Client: What is the target, and where does the binder sit?

Consultant: It is a Streptomyces protein of the nitroreductase/quinone reductase family, possibly just one domain. The site is mostly strands, bordered by loops and helices.

Client: Here is the target: MLLTYTGRKSGRRITIPVGYFDWEPGTVLASTFAHSTWIPNLRTGPTGRLRIRGRDYEAVPTVIEDHTAITELLGVFADRKSPREAKMVGLPGDRKPTPEELHEAGAPRRFVLFQLQT

And the starting design, a 73-residue minibinder: LDNLYGVPPEFADVEDAEAFLREIGRVYRRSKGRGEKIPRSDIVSLLRKYADLDESEIQRHADQFMDFFAKLD

This is the structural model for those sequences.
């Protein structure tokens, strides 16, 4: 997907490609690494704008960076998503991950849940 | 082509970002179909054409893309 946001320092519109997964109805889950520079801009600006499969949406972000919350999220992710999708976030694709594996996959990662606006 | 390889390239316009993703995907698929590595010069050219990056950033991102595509087989 393509995320467009306003840079908190420059005030310019910036577009980046971001990996995402369909989640609950009207939501998408974005994955990134902990060193990503764009997450702070979502806290101080207006809603982000997403382009997904050629359609544009306004979206309300919820940043997920607490390690306990990320570990719980990855447990739900492993139950809902395909083996291929699990491997994309550093989980085993062909079996249930252990609590240690969930924690280790989550450590370098951050997630943002986007609520799409109708 | 996203945050899986680190810091994503920045674009000033969503249309430029979309065109870049379309073209880089086309070049990758063509090279894979021939059993060849994706040409670094093609990645650099697409980054110059579409991304909002200076030359040093373009070269760094080109190297990251080369590493990323090499891992995809």
């Amino acid at each position: 997907m393509l995320l467009t946001y306003t840079g908190r320092k420059s005030g310019r519109r910036i577009t980046i490609p971001v990996g995402y997964f369909d989640w609950e109805p009207g939501t998408v889950l974005a994955s990134t690494f902990a060193h990503s520079t764009w997450i702070p801009n979502l806290r101080t600006g207006p809603t982000g704008r997403l382009r997904i499969r050629g359609r544009d949406y306004e979206a309300v972000p919820t940043v997920i960076e607490d390690h306990t919350a990320i570990t719980e999220l990855l447990g739900v992710f492993a139950d809902r998503k395909s083996p291929r999708e699990a491997k994309m976030v550093g989980l085993p694709g062909d079996r249930k991950p252990t609590p240690e594996e969930l924690h280790e996959a989550g450590a370098p990662r951050r997630f943002v849940l986007f609520q799409l606006q109708t | 082509l996203d945050n899986l390889y680190g810091v994503p390239p920045e674009f000033a316009d969503v249309e430029d970002a979309e065109a870049f993703l379309r073209e880089i995907g086309r070049v990758y698929r063509r090279s894979k179909g021939r059993g060849e590595k994706i040409p670094r010069s093609d990645i650099v050219s697409l980054l110059r054409k579409y991304a909002d990056l200076d030359e040093s950033e373009i070269q760094r991102h080109a190297d990251q893309f080369m590493d990323f595509f090499a891992k995809l087989d």

How do they meet?

Consultant: The binder's opening loop runs along target Ile14 to Gly19, while its first helix covers target Leu2 and Arg51. All structures and outcomes here come from computational prediction, with nothing measured. Each design is compared with the reference, the best so far.

Client: What does D2E/S31A do?

Consultant: Predicted binding is essentially unchanged, so the starting design remains the reference. Binder Asp2 rests against target Gly19, whereas the longer Glu only grazes Pro17. Binder position 31, in the first helix, makes no lasting contact as Ser or Ala.

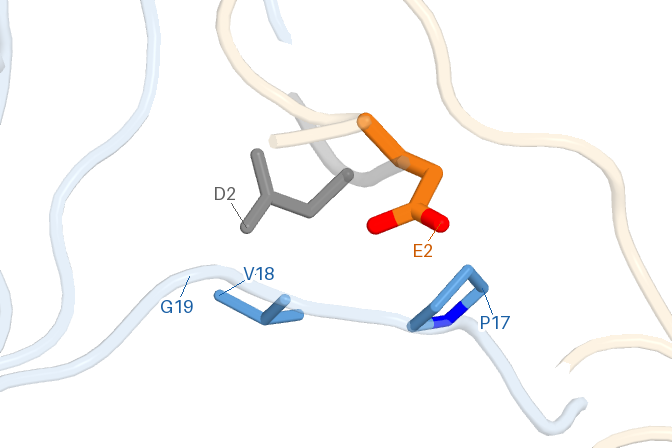
D2E near target Pro17, Val18 and Gly19, with the old side chain gray, the new one orange and target residues blue. Here and below, any dashes link polar atoms that lie close in one sampled model; the text counts only contacts that most of the models share.

Client: And N3Y/F11W?

Consultant: That is predicted to weaken binding, and no reliable pose emerges. In the reference loop, Asn3 hydrogen-bonds to the backbone of target Ser31, while Phe11 pairs backbones with target Thr15 and lies against Pro17. Either larger ring might crowd its site.

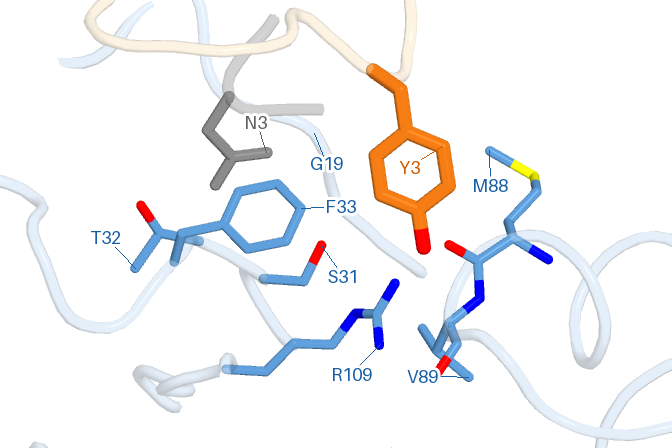
N3Y overlaid on the reference pose, near target Ser31, Phe33 and Met88.

Client: What about L1V/V7Y?

Consultant: This pair is expected to help and becomes the reference. Binder Val7 only brushes target His35, but Tyr7 settles against Thr37, and binder Gly6 gains a backbone hydrogen bond to that threonine. Position 1 loses a faint touch on target Pro17. The ring plausibly steadies the loop, though the swaps are not separated.

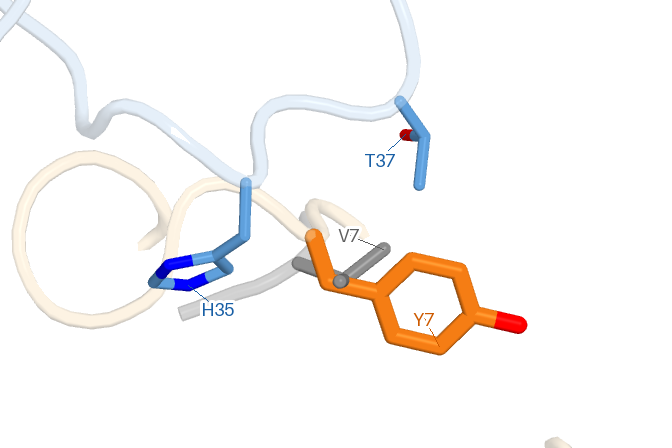
V7Y beside target His35 and Thr37.

Client: How does D2H/L21Y fare?

Consultant: It is expected to hurt. Helix residue Leu21 bridges target Leu2 and Pro17, whereas Tyr keeps only Pro17, perhaps fitting that nonpolar patch less well. His2 drops Asp2's light contacts with target Val18 and Gly19, and the loop loses its hold on target Thr37 and Trp38.

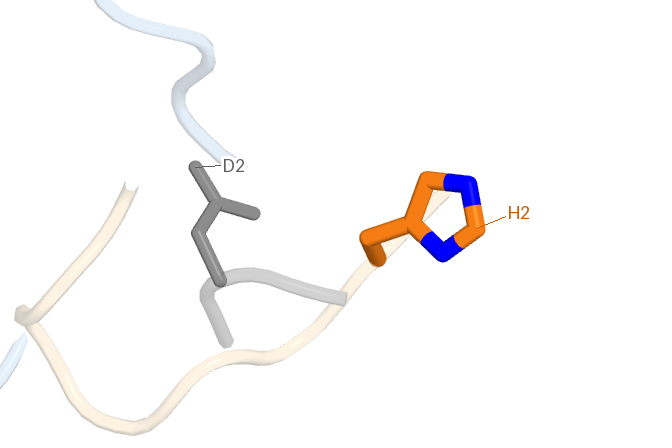
D2H with the old binder overlaid on the new pose, and no target residue close enough to draw.

Client: What happens with V14A/E18L in the helix?

Consultant: Binding is predicted to weaken. Binder Val14 nestles among target Leu2, Thr15 and Arg51, which the smaller Ala scarcely reaches. Leu18 contacts Leu2 and Arg51 but cannot replace Glu18's salt bridge to the arginine. Binder Leu21 also slips off Leu2.

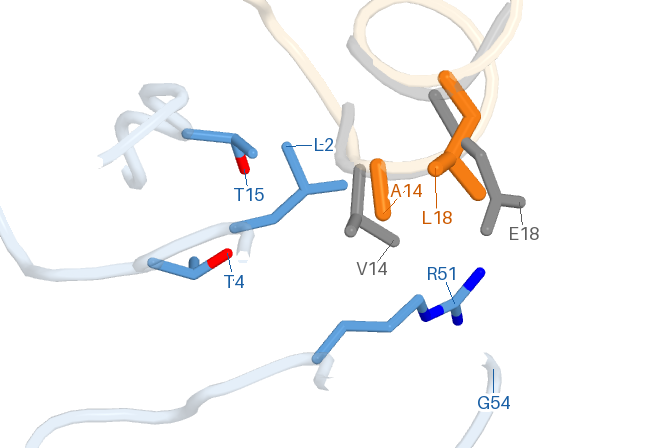
V14A/E18L facing target Leu2, Thr15 and Arg51.

Client: And N3S/E10L/V14E?

Consultant: These are expected to hurt badly, leaving no dependable pose. In the reference, Asn3 skims target Gly19, Tyr20 and Phe33, and Glu10 leans on target Ile14. Replacing Val14 with Glu would put a charge beside target Leu2, a possible cost despite nearby Arg51.

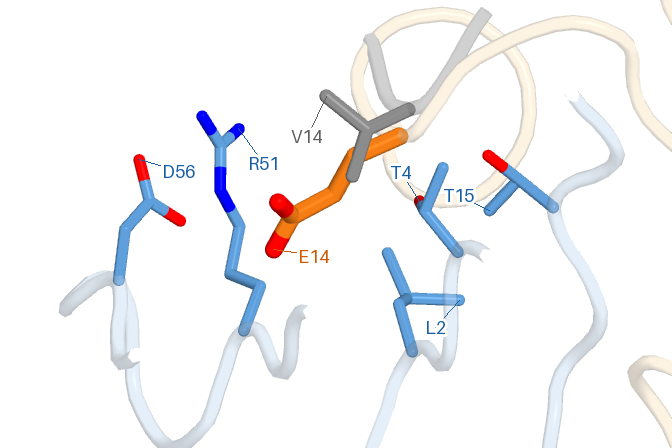
V14E overlaid on the reference pose, near target Leu2, Thr15 and Arg51.

Client: What of D2I/F11H/A17F?

Consultant: They are predicted to weaken binding sharply, and the binder's placement becomes uncertain. Asp2 has little contact to lose. However, His11 is more polar than the Phe covering target Pro17, and Phe17 may be too bulky where the helix's Ala meets target Leu2.

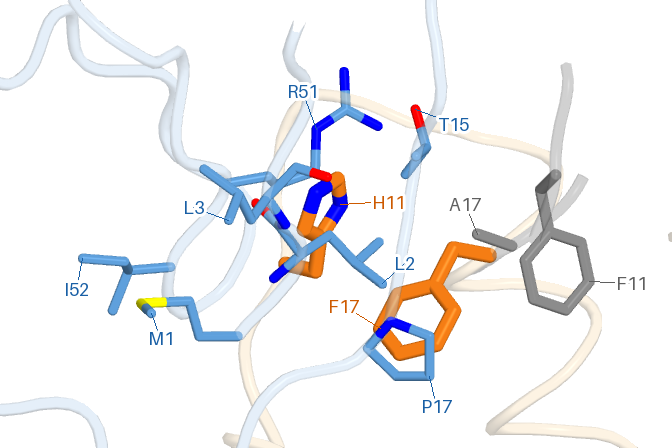
F11H/A17F overlaid on the reference pose, near target Leu2, Thr15 and Pro17.

Client: How about L4V/F11Y?

Consultant: The pair is expected to hurt considerably. Yet Tyr11 keeps Phe's backbone bond and packing, and Val4 brushes target Phe33 where Leu had no stable contact. Binder Pro9 and Leu21 both leave target Pro17, which may contribute, but the contacts don't fully explain so large a drop.

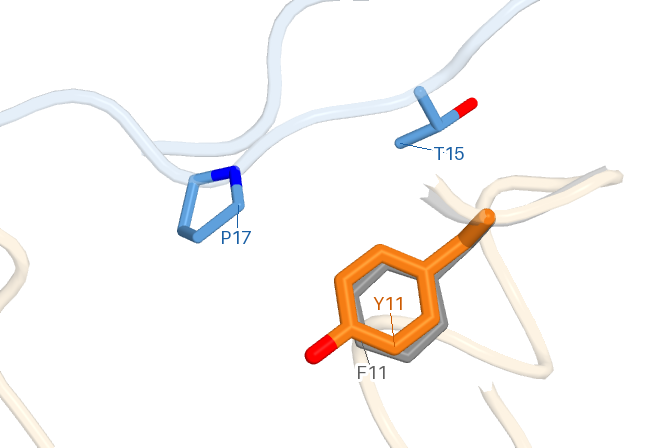
F11Y against target Thr15 and Pro17.

Client: What does P8F/E18K/D52N do?

Consultant: It is predicted to weaken binding greatly, with no trustworthy pose. Binder Pro8 sits against target Ile16, Pro17 and Trp38, where Phe may not fit. The other swaps remove acids that pair with target arginines: Glu18 with Arg51, and Asp52, in a later loop, with Arg12. Lys18 could also repel Arg51.

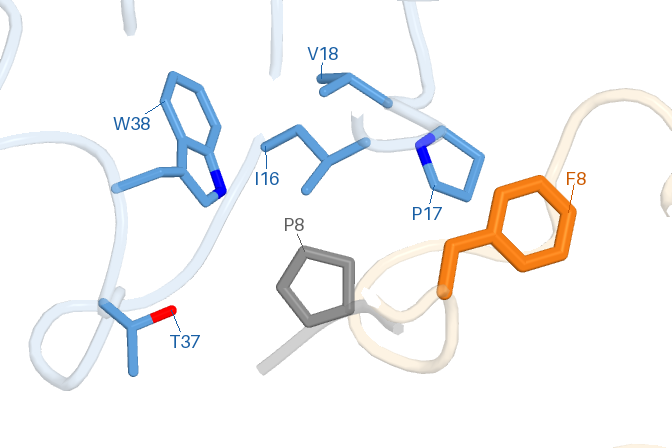
P8F overlaid on the reference pose, near target Ile16, Pro17 and Trp38.

Client: And N3Q/F11Y?

Consultant: A large loss of binding is predicted, and the pose is unresolved. Gln lengthens the lightly engaged Asn3, while Tyr adds a hydroxyl to the ring on target Thr15 and Pro17. F11Y recurs from another poor design, which casts suspicion on it without isolating it.

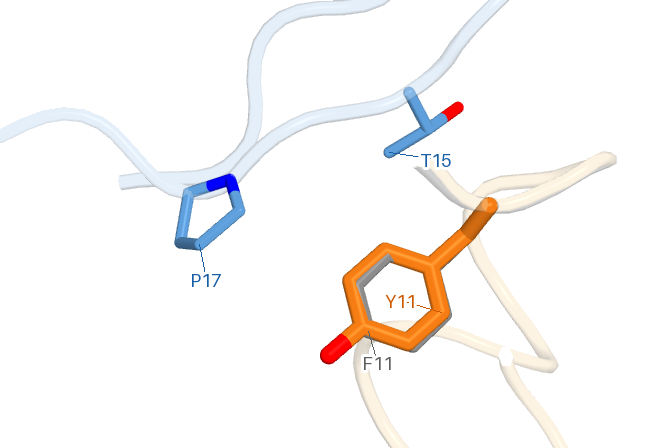
F11Y near target Thr15 and Pro17.

Client: What about Y7N/P9I/E10F in the loop?

Consultant: That set is expected to hurt. Asn7 gives up Tyr's contact with target Thr37, and Ile9 only skims the Pro17 that binder Pro9 rests on. Phe10 extends from target Ile14 to Ile16, but binder Pro8 and Leu21 lose Pro17. Removing a rigid proline may loosen the loop.

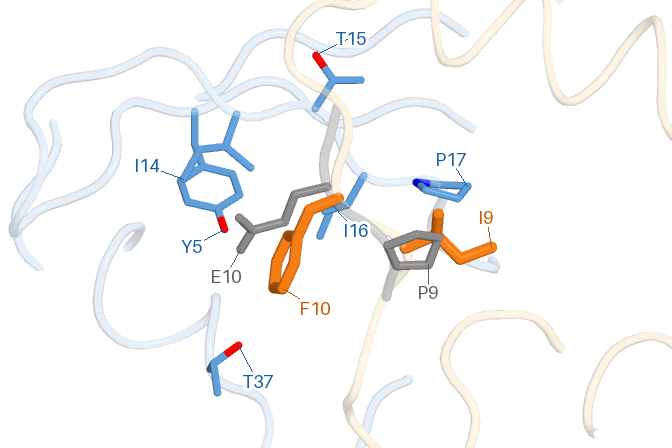
P9I/E10F along target Ile14, Ile16 and Pro17.

Client: How does D13L/V14Q compare?

Consultant: It is predicted to weaken binding. Loop position 13 hardly meets target Thr15 either way. Gln14 keeps Arg51 and hydrogen-bonds to target Asp56, but abandons Val's packing on Leu2 and Thr15. Binder Glu15 loses its salt bridge and Leu21 its Leu2 contact, apparently outweighing new packing by Glu10 on target Ile16 and Glu18 on Arg51.

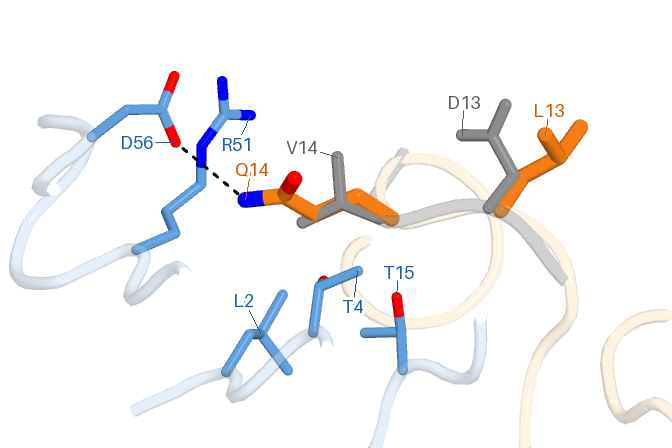
D13L/V14Q near target Thr15, Arg51 and Asp56.

Client: And N3F/F11Y/A12M?

Consultant: They are expected to hurt severely, with no credible pose to inspect. Binder Asn3 and Ala12 touch the target only lightly, the latter at Arg13, and both grow bulkier. Phe11 again becomes Tyr, so the cause stays ambiguous.

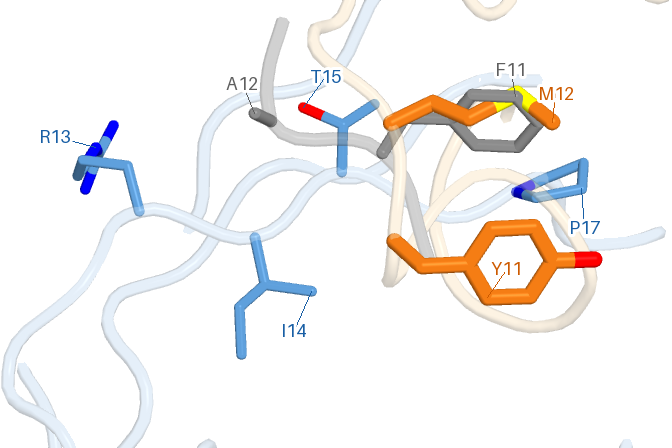
F11Y/A12M overlaid on the reference pose, near target Arg13, Thr15 and Pro17.

Client: What comes of D2N/E18Y/L21Y?

Consultant: Predicted binding weakens greatly, and the binder finds no clear position. Asn2 neutralizes a peripheral acid. The tyrosines remove Glu18's charge pairing with target Arg51 and enlarge Leu21 over target Leu2 and Pro17, possibly crowding that helix face.

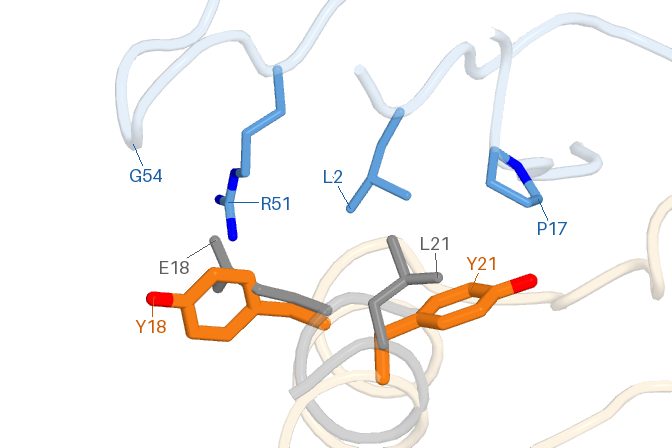
E18Y/L21Y near target Leu2, Pro17 and Arg51.

Client: How about A17M/E18N?

Consultant: This is expected to hurt a great deal, also without a reliable pose. Met may need more room than binder Ala17 has against target Leu2, and neutral Asn cannot reproduce Glu18's salt bridge to target Arg51.

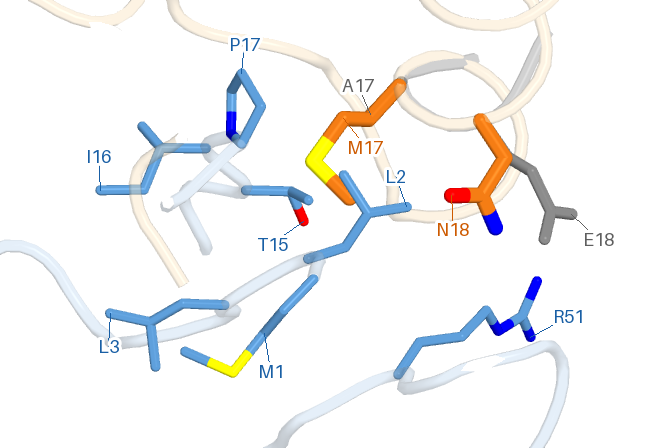
A17M/E18N overlaid on the reference pose, near target Leu2 and Arg51.

Client: What does N3Q/Y7V/P8E do?

Consultant: It is predicted to strengthen binding markedly and becomes the reference. Where Asn3 only skimmed the surface, Gln3 lies against target Gly19, Tyr20 and Met88 and hydrogen-bonds to Tyr20's backbone. Glu8 gives up Pro's packing on target Ile16 and Pro17, but stays against Trp38 and hydrogen-bonds to it, Thr32 and Ser36. Val7 merely grazes Pro17, and the Thr37 contacts of binder positions 6 and 7 disappear.

Elsewhere, binder Asp2 gains a salt bridge to target Arg84, Leu4 meets target Pro17, and Tyr5 hydrogen-bonds to target Ser31. The loop seems to reseat, with Glu's carboxylate accepting hydrogen bonds that Pro's side chain cannot. No swap earns the credit alone, and N3Q fared poorly alongside F11Y.

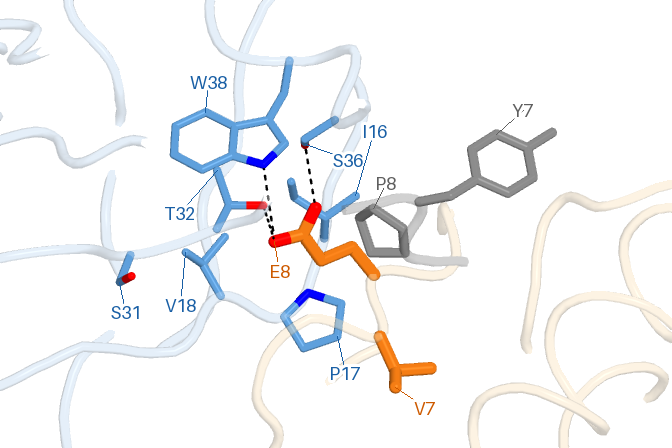
Y7V/P8E near target Pro17, Thr32, Ser36 and Trp38.

Client: Which design is best overall?

Consultant: That last one, which carries L1V/N3Q/P8E, with position 7 back at Val. It has a confidently modelled interface and is predicted to bind far more strongly than the start.

Its sequence is: VDQLYGVEPEFADVEDAEAFLREIGRVYRRSKGRGEKIPRSDIVSLLRKYADLDESEIQRHADQFMDFFAKLD

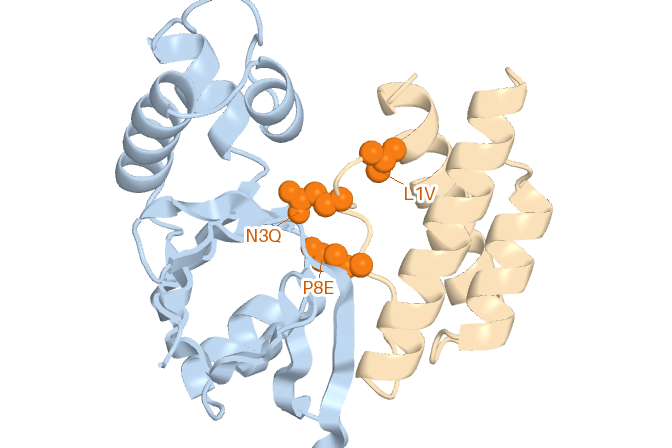
The final complex, with the target pale blue, the binder pale orange and side chains that differ from the start as orange spheres.

Client: So what does this target want from a binder?

Consultant: The predictions favor an opening loop rich in polar partners: Asp2 for target Arg84, Gln3 for the Tyr20 backbone, Tyr5 for Ser31 and Arg109, and Glu8 for Thr32, Ser36 and Trp38. Binder Leu4, Pro9 and Phe11 cover target Pro17, with Phe11 also pairing backbones with Thr15.

On the helix, they favor compact nonpolar Val14, Ala17 and Leu21 around target Leu2. Acids at binder positions 15 and 18 meet target Arg51, and Asp52 meets Arg12.

They disfavor other aromatics at binder position 11, smaller or polar residues at 14, bulkier ones at 17 and 21, and losing the acid at 18. Those warnings all come from combined swaps, so each is an inference.